The target was the DUF2018 domain protein from Campylobacter.

Target sequence: MIFDDIFGGEPRDKFFDIVYNANRNIVENEIENLFIELVALRELAESSGITQTQIDSFKALNPQAIKDGLNDIYIDITGKILTQNE

Starting minibinder sequence: MSKKELKEKLKKVALKGVEIIKEEAKKEGNEEAFEPIEEAEKEILKLVDRVDKNDPEDIKQLVFMQLYKTYRKYVKNGDPDEFIEKLIDVFKQ

Modelled complex:
């Protein structure tokens, strides 16, 4: 990415730097919110007929979409943690 | 640069960035995206307000990351690298 200087590196690395230095209760709350979101999504996916085989196939066939989505999550959660810190 | 100057520059960057994202989304007929773009704007402005309480470099980096992500999410036919270059120019003024 031509903007590595303005971003200071990969979103993953920024996320974990922030997580390891953040208030424990804030981090625990944000992780639990992610788990709640995952649970809700799985319930809706199952009720719509989406199978684990389809999910596994999507991950295997769409690695760039997974990487982009993962980066979006790192950016979002880092922001949420920073805005809650003291 | 003082924290006050950085905060003012980052606010200018955030507001200009969101303006560009909305304009380009509208040109693509995607006015449905205005609501989530405005939610992203609120979150980015919260980050800008953190300059006094967090590492200012972390805040700057994350503001640009959030704007880049928001552009990619809601502007399908644009160039996100060109978008960031415009915002870097805004920041340097």
């Amino acid at each position: 990415m031509i903007f590595d200087d303005i971003f200071g590196g990969e979103p993953r690395d920024k996320f974990f730097d922030i997580v390891y230095n953040a208030n424990r209760n804030i981090v625990e709350n944000e992780i639990e919110n992610l788990f709640i979101e995952l649970v809700a999504l799985r319930e809706l996916a199952e009720s719509s007929g989406i199978t684990q085989t389809q999910i596994d196939s999507f991950k295997a066939l769409n690695p760039q979409a997974i990487k982009d989505g993962l980066n979006d999550i790192y950016i979002d959660i880092t922001g949420k943690i920073l805005t809650q810190n003291e | 640069m003082s924290k006050k100057e950085l905060k003012e520059k980052l606010k200018k960057v955030a507001l200009k960035g969101v303006e560009i994202i909305k304009e380009e989304a509208k040109k693509e007929g995607n006015e449905e995206a205005f609501e989530p773009i405005e939610e992203a704007e609120k979150e980015i402005l919260k980050l800008v307000d953190r300059v006094d309480k967090n590492d200012p470099e972390d805040i700057k980096q994350l503001v640009f990351m959030q704007l880049y992500k928001t552009y990619r999410k809601y502007v399908k036919n644009g160039d996100p690298d060109e978008f960031i270059e415009k915002l870097i120019d805004v920041f340097k003024q």

All structures and binding effects described here were predicted by a model, and none was measured in an experiment.

## Candidate 1: L47F/I84L/I88K

With L47F/I84L/I88K, the binder ranked about the same as the starting design, which remained the template, the best design so far and the base for new edits. On binder helix 2, the larger F47 kept leucine's contact with target T83 and also reached G79. On helix 4, L84 traded target F3 for I2 and F7, while K88 still lay against target I6 and added a salt bridge to D5. These extra contacts brought no net gain.

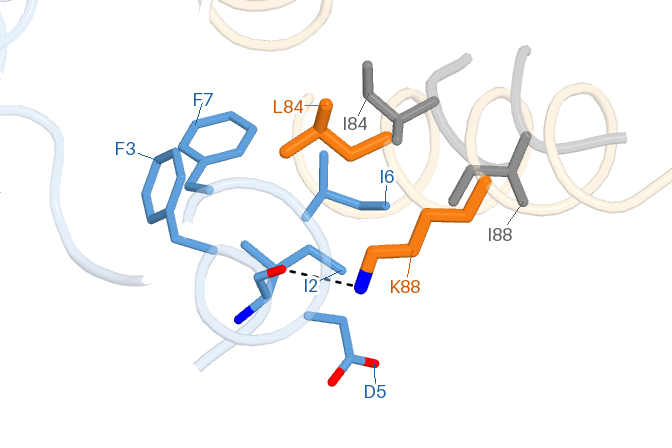
I88K and I84L beside target I2, F3, D5, I6 and F7, with old side chains in gray, new ones in orange and target residues in blue. Dashes in these pictures mark polar contacts in a single prediction; the text follows the consensus of the predictions, so the two can differ.

## Candidate 2: K27A/L87V/K92N

K27A/L87V/K92N ranked better and became the template. Binder position 27 lay on helix 1, and positions 87 and 92 on helix 4. None had a lasting contact with the target before or after, so contacts did not explain the gain. An effect on the binder's own fold was possible, but no single edit could be credited.

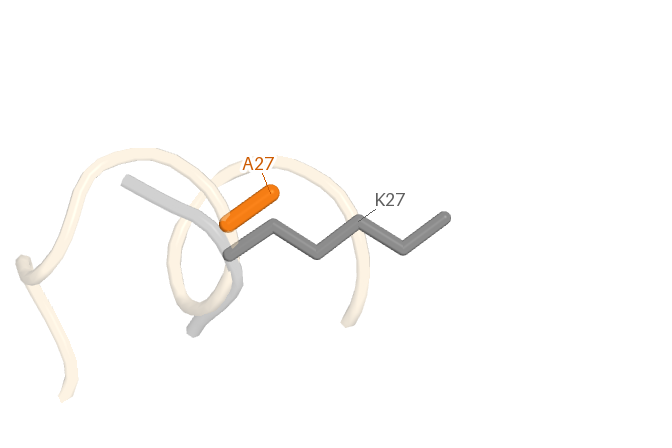
K27A on the binder, with no target residue near enough to be drawn.

## Candidate 3: K69F

The single edit K69F made the design far less likely to bind, by the model, and was dropped. On binder helix 3, K69 had rested against target D72 and I75 and formed a salt bridge with D76. The phenyl ring kept target I75 but otherwise met F3, P11 and N71. Binder R72 also lost its bridge to target D72, although binder K73 gained one. Lysine probably suited this spot because it offered both a hydrocarbon stem for the isoleucine and a positive tip for the aspartates.

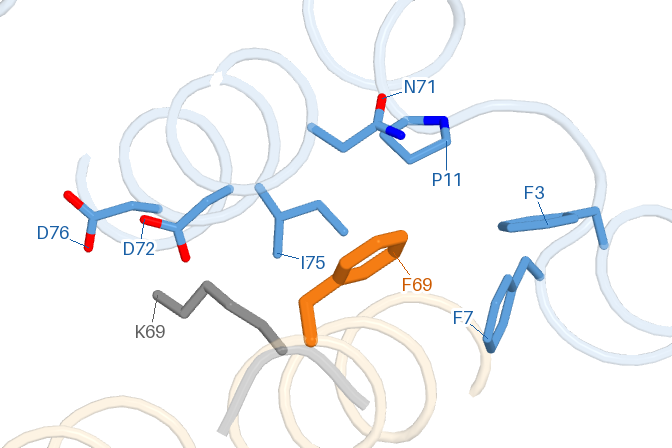
K69F among target F3, P11, N71, D72, I75 and D76.

## Candidate 4: D81A

D81A left the ranking essentially unchanged and was not kept. The aspartate, on binder helix 4, had touched target I2, whereas alanine made no consistent contact. A charged side chain is a poor partner for isoleucine, so there was probably little to lose.

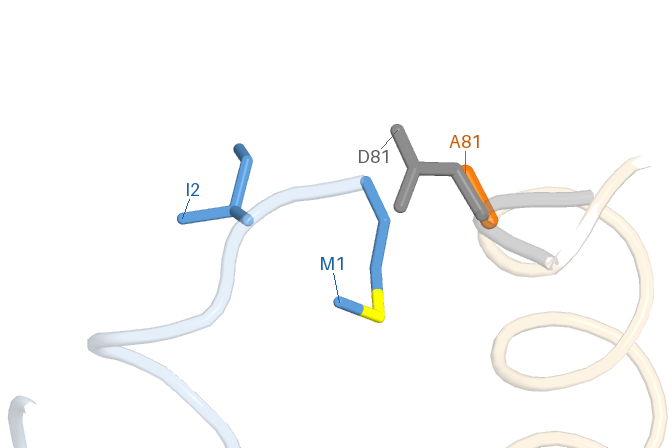
D81A near target M1 and I2.

## Candidate 5: D58L/K69R/D81N

The combination D58L/K69R/D81N was computed to be unfavorable, and the template stood. On binder helix 3, D58L exchanged a salt bridge with target K14 for nonpolar contact with L82. R69 bridged both target D72 and D76, but binder R72 lost its own bridge to D72. N81 only grazed target I2. Since position 81 had already tolerated alanine, the lost or rearranged charge pairs were the likelier cause, though their effects could not be separated.

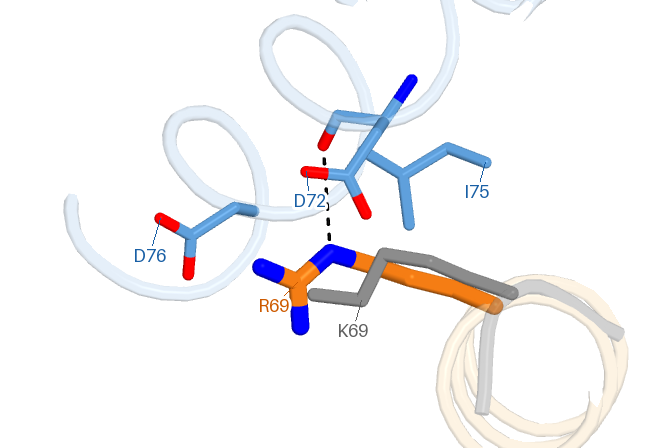
K69R facing target D72, I75 and D76.

## Candidate 6: R50G/L62K/I84W

R50G/L62K/I84W ranked far lower and was discarded. The model could not place this binder reliably, so only the old contacts offered clues. R50, on helix 2, had hydrogen bonded to the backbone of target L82 and N85. L62, on helix 3, had touched target K14 and T78, and I84 had met target I2 and F7. Glycine removed the bonding side chain and tends to weaken helices, lysine may have repelled target K14, and tryptophan may have been too bulky. Any of these could have contributed.

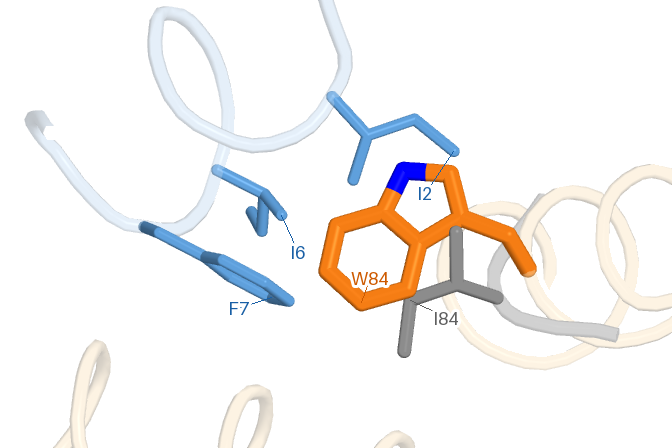
I84W near target I2, I6 and F7, with the candidate laid onto the template's pose.

## Candidate 7: M65Q/K69R/I84M

By the model, M65Q/K69R/I84M was far less likely to bind, and it was set aside. No dependable arrangement of the complex emerged. In the template, M65 on helix 3 had nestled against target F7, P11 and I75, all nonpolar. Glutamine is similar in length, but its amide is costly to bury without hydrogen bond partners. That mismatch was a plausible cause, although K69R beside the target's aspartates and I84M beside its I2 and F7 could have shared the blame.

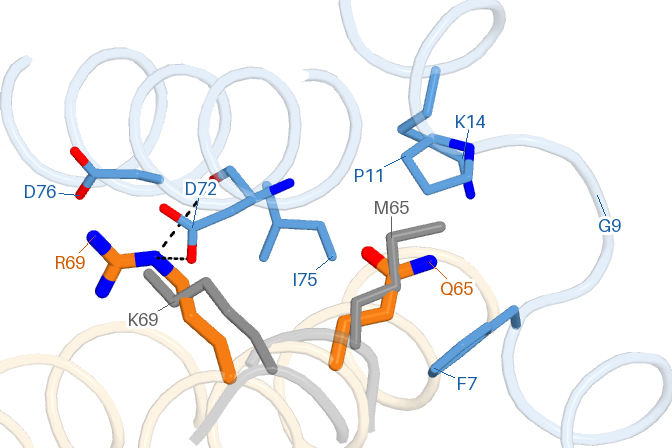
K69R and M65Q with target F7, P11, K14, D72, I75 and D76.

## Candidate 8: L62V

On its own, L62V ranked far better, and it was carried into the template. Leucine had touched target K14 and T78, while the shorter, branched valine met T78 and L82. Nearby contacts shifted as well. Binder K53 reached target E86, binder N54 reached target L82, and binder R50 moved a hydrogen bond from the backbone of target L82 to that of T83. Binder L47 lost target T83.

The smaller side chain may have let this end of the binder settle more closely against the target's C-terminal residues. That mechanism was an inference, but the gain itself belonged to this one edit.

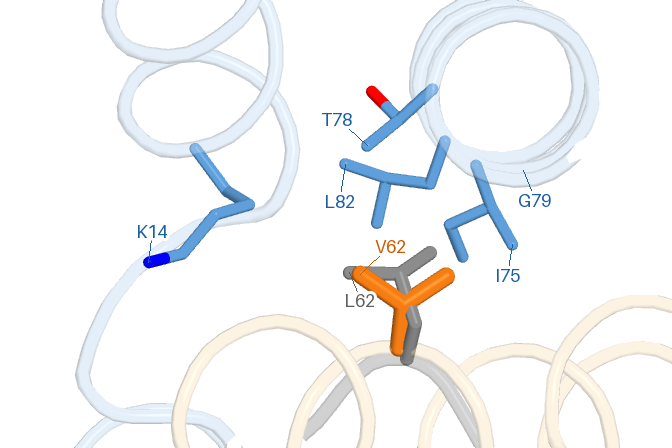
L62V surrounded by target K14, I75, T78, G79 and L82.

## Candidate 9: K46Q/N54I/K69E

K46Q/N54I/K69E ranked worse than the new template and went no further. Position 46, on binder helix 2, only brushed target T83 with either side chain. In the following loop, N54 had hydrogen bonded to target N85 and the backbone of L82, whereas isoleucine could only lean on L82. E69 replaced a salt bridge with a negative charge close to target D72 and D76. Lost hydrogen bonds and charge repulsion were both reasonable explanations.

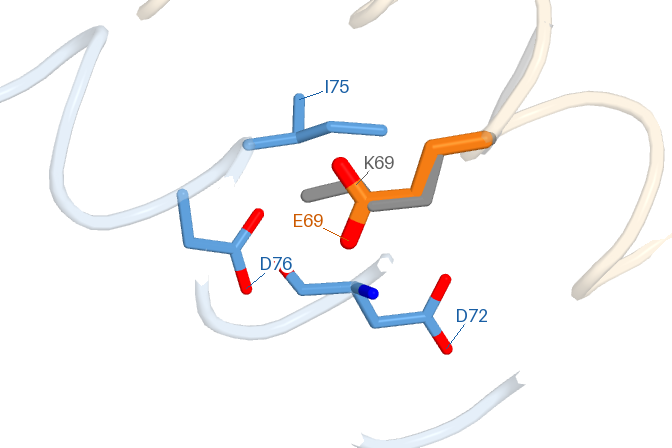
K69E next to target D72, I75 and D76.

## Candidate 10: L47V/Q61V/D81E

L47V/Q61V/D81E was computed to be roughly neutral, so the template was retained. Binder position 47 shifted from target L82 to G79, and E81 made fuller contact with target I2. On helix 3, Q61 had lain against target F7 and hydrogen bonded to K14, while valine scarcely reached either. That hydrogen bond seemed dispensable here, unless the other edits made up for it.

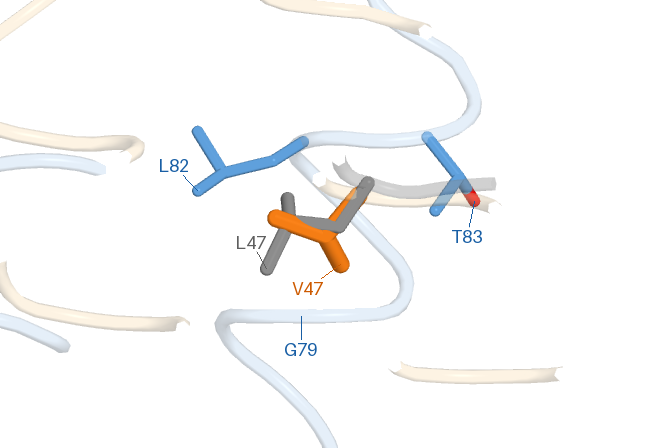
L47V alongside target G79, L82 and T83.

## Candidate 11: R50K/F64Y/R72E

The ranking hardly moved with R50K/F64Y/R72E, and these edits were not adopted. Like arginine, K50 touched target T83 and paired with E86, though its backbone hydrogen bond partner changed from T83 to N85. On helix 3, Y64 preserved the aromatic contact with target I6 and F7. E72, on the same helix, lost the salt bridge to target D72 and found no steady partner. Tolerance of this charge reversal suggested that the bridge contributed little.

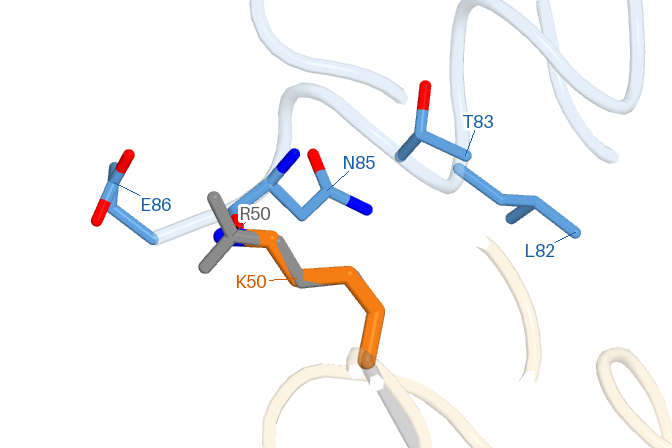
R50K beside target L82, T83, N85 and E86.

## Candidate 12: E24D/R50K/Q66L

E24D/R50K/Q66L ranked higher, and all three edits entered the template. Position 24, on binder helix 1, had no persistent target contact in either form. K50 touched target T83 and hydrogen bonded to the backbone of N85, but lacked arginine's bridge to E86. On helix 3, Q66L gave up a hydrogen bond to the backbone of target I75 while staying in contact with that residue. Elsewhere, binder K53 gained target N85 and binder R72 bridged to target D68.

Leucine is a natural partner for isoleucine and favors helices, which might explain the gain, but this candidate did not isolate its effect.

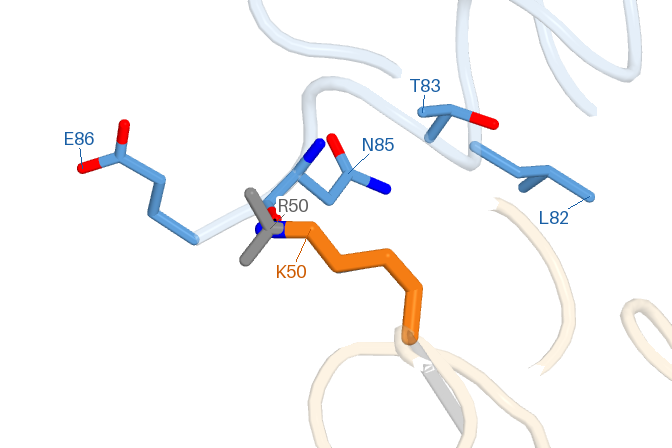
R50K with target L82, T83, N85 and E86 around it.

## Candidate 13: N54V/Q61V/Y68M

N54V/Q61V/Y68M was computed to be strongly unfavorable and was rejected. V54 still touched target L82 and N85 but lost asparagine's hydrogen bonds to them, and V61 lost the bond to target K14. On helix 3, Y68M moved from target F7 to F3, while binder F64 and M65 also picked up F3, suggesting a shifted fit. Because Q61V had been tolerated in candidate 10, suspicion fell more on positions 54 and 68. As in candidate 9, a nonpolar replacement for N54 accompanied a decline.

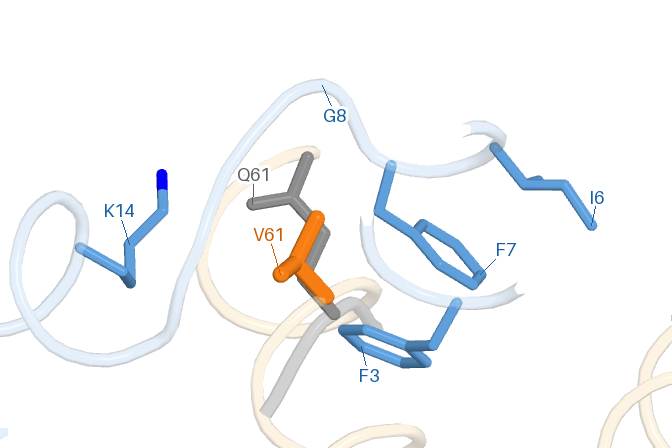
Q61V near target F3, I6, F7, G8 and K14.

## Candidate 14: D58W/V62D/M65Y

With D58W/V62D/M65Y, the design ranked far worse, leaving the template in place. Its position on the target was too uncertain for new contacts to be read. All three edits lay on binder helix 3. W58 removed the charge that had paired with target K14, D62 put a charge where valine had met target L82, and Y65 put a rigid ring where flexible methionine had fitted among target F7, K14 and I75. Each was a credible source of harm.

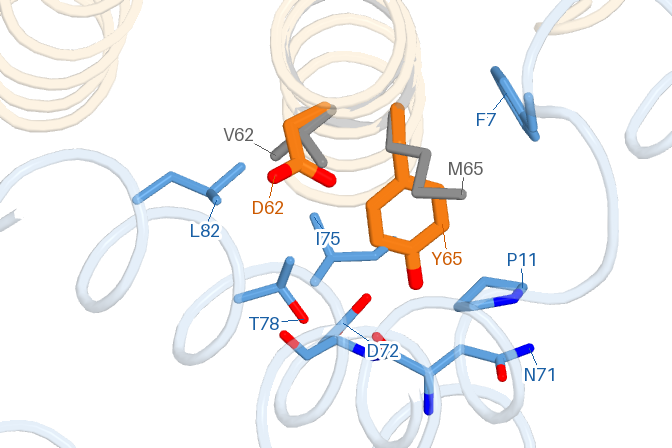
M65Y and V62D near target F7, P11, I75, T78 and L82, with the candidate laid onto the template's pose.

## Candidate 15: P36L/I59V/E82A

P36L/I59V/E82A was about as likely to bind as the template, by the model, and was not carried forward. Binder positions 36, on helix 2, and 82, on helix 4, had no regular target partner before or after. On helix 3, shortening I59 to valine left only a glancing contact with target L82. Other binder residues around that leucine may have covered for the loss.

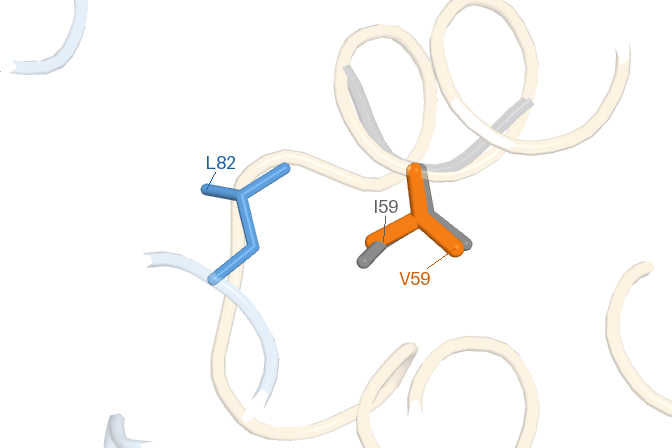
I59V beside target L82.

## Candidate 16: L66M

L66M ranked level with the template, so leucine stayed. Both side chains rested against target I75 from binder helix 3, suggesting that a medium-sized nonpolar residue served here whether branched or not.

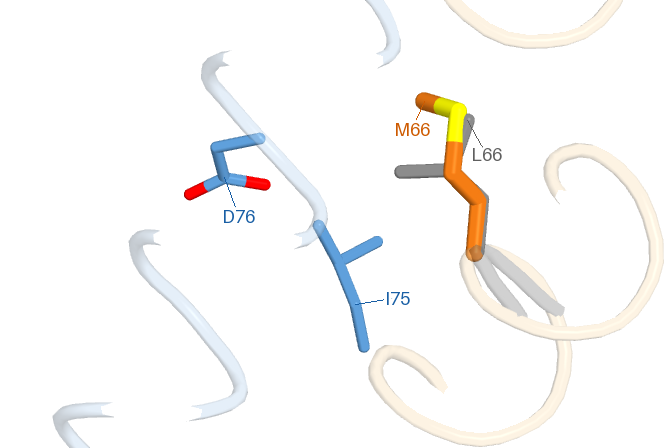
L66M next to target I75 and D76.

## The final design and what the target favors

The best design was candidate 12, which ranked far better than the start and had a confidently predicted interface. It carried E24D/K27A/R50K/L62V/Q66L/L87V/K92N.

Final sequence: MSKKELKEKLKKVALKGVEIIKEDAKAEGNEEAFEPIEEAEKEILKLVDKVDKNDPEDIKQVVFMLLYKTYRKYVKNGDPDEFIEKVIDVFNQ

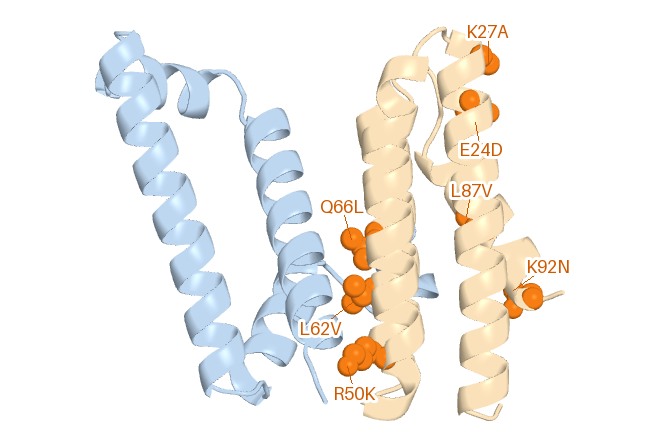
The whole final complex, with the target in pale blue, the binder in pale orange and side chains that differ from the start as orange spheres.

The predictions favored a nonpolar face on binder helix 3. F64, M65 and Y68 gathered around target F7, with M65 and either leucine or methionine at 66 covering target I75. A small valine at 62, against target L82, gave the clearest single gain. Complementary charges flanked this face, with binder D58 at target K14 and binder K69 at target D76. At the target's C-terminal end, the predictions favored hydrogen bonding side chains, asparagine at binder position 54 and lysine or arginine at 50.

The clearest thing to avoid was phenylalanine in place of binder K69. Combined edits also argued, less directly, against an acid at 69, either charge at 62, glutamine or tyrosine at 65, and nonpolar residues at 54 or 58. Binder positions 47, 59, 72, 81 and 88 tolerated the replacements seen in the neutral candidates, so the predictions favored preserving the central fit and its polar partners over adding contacts at those sites.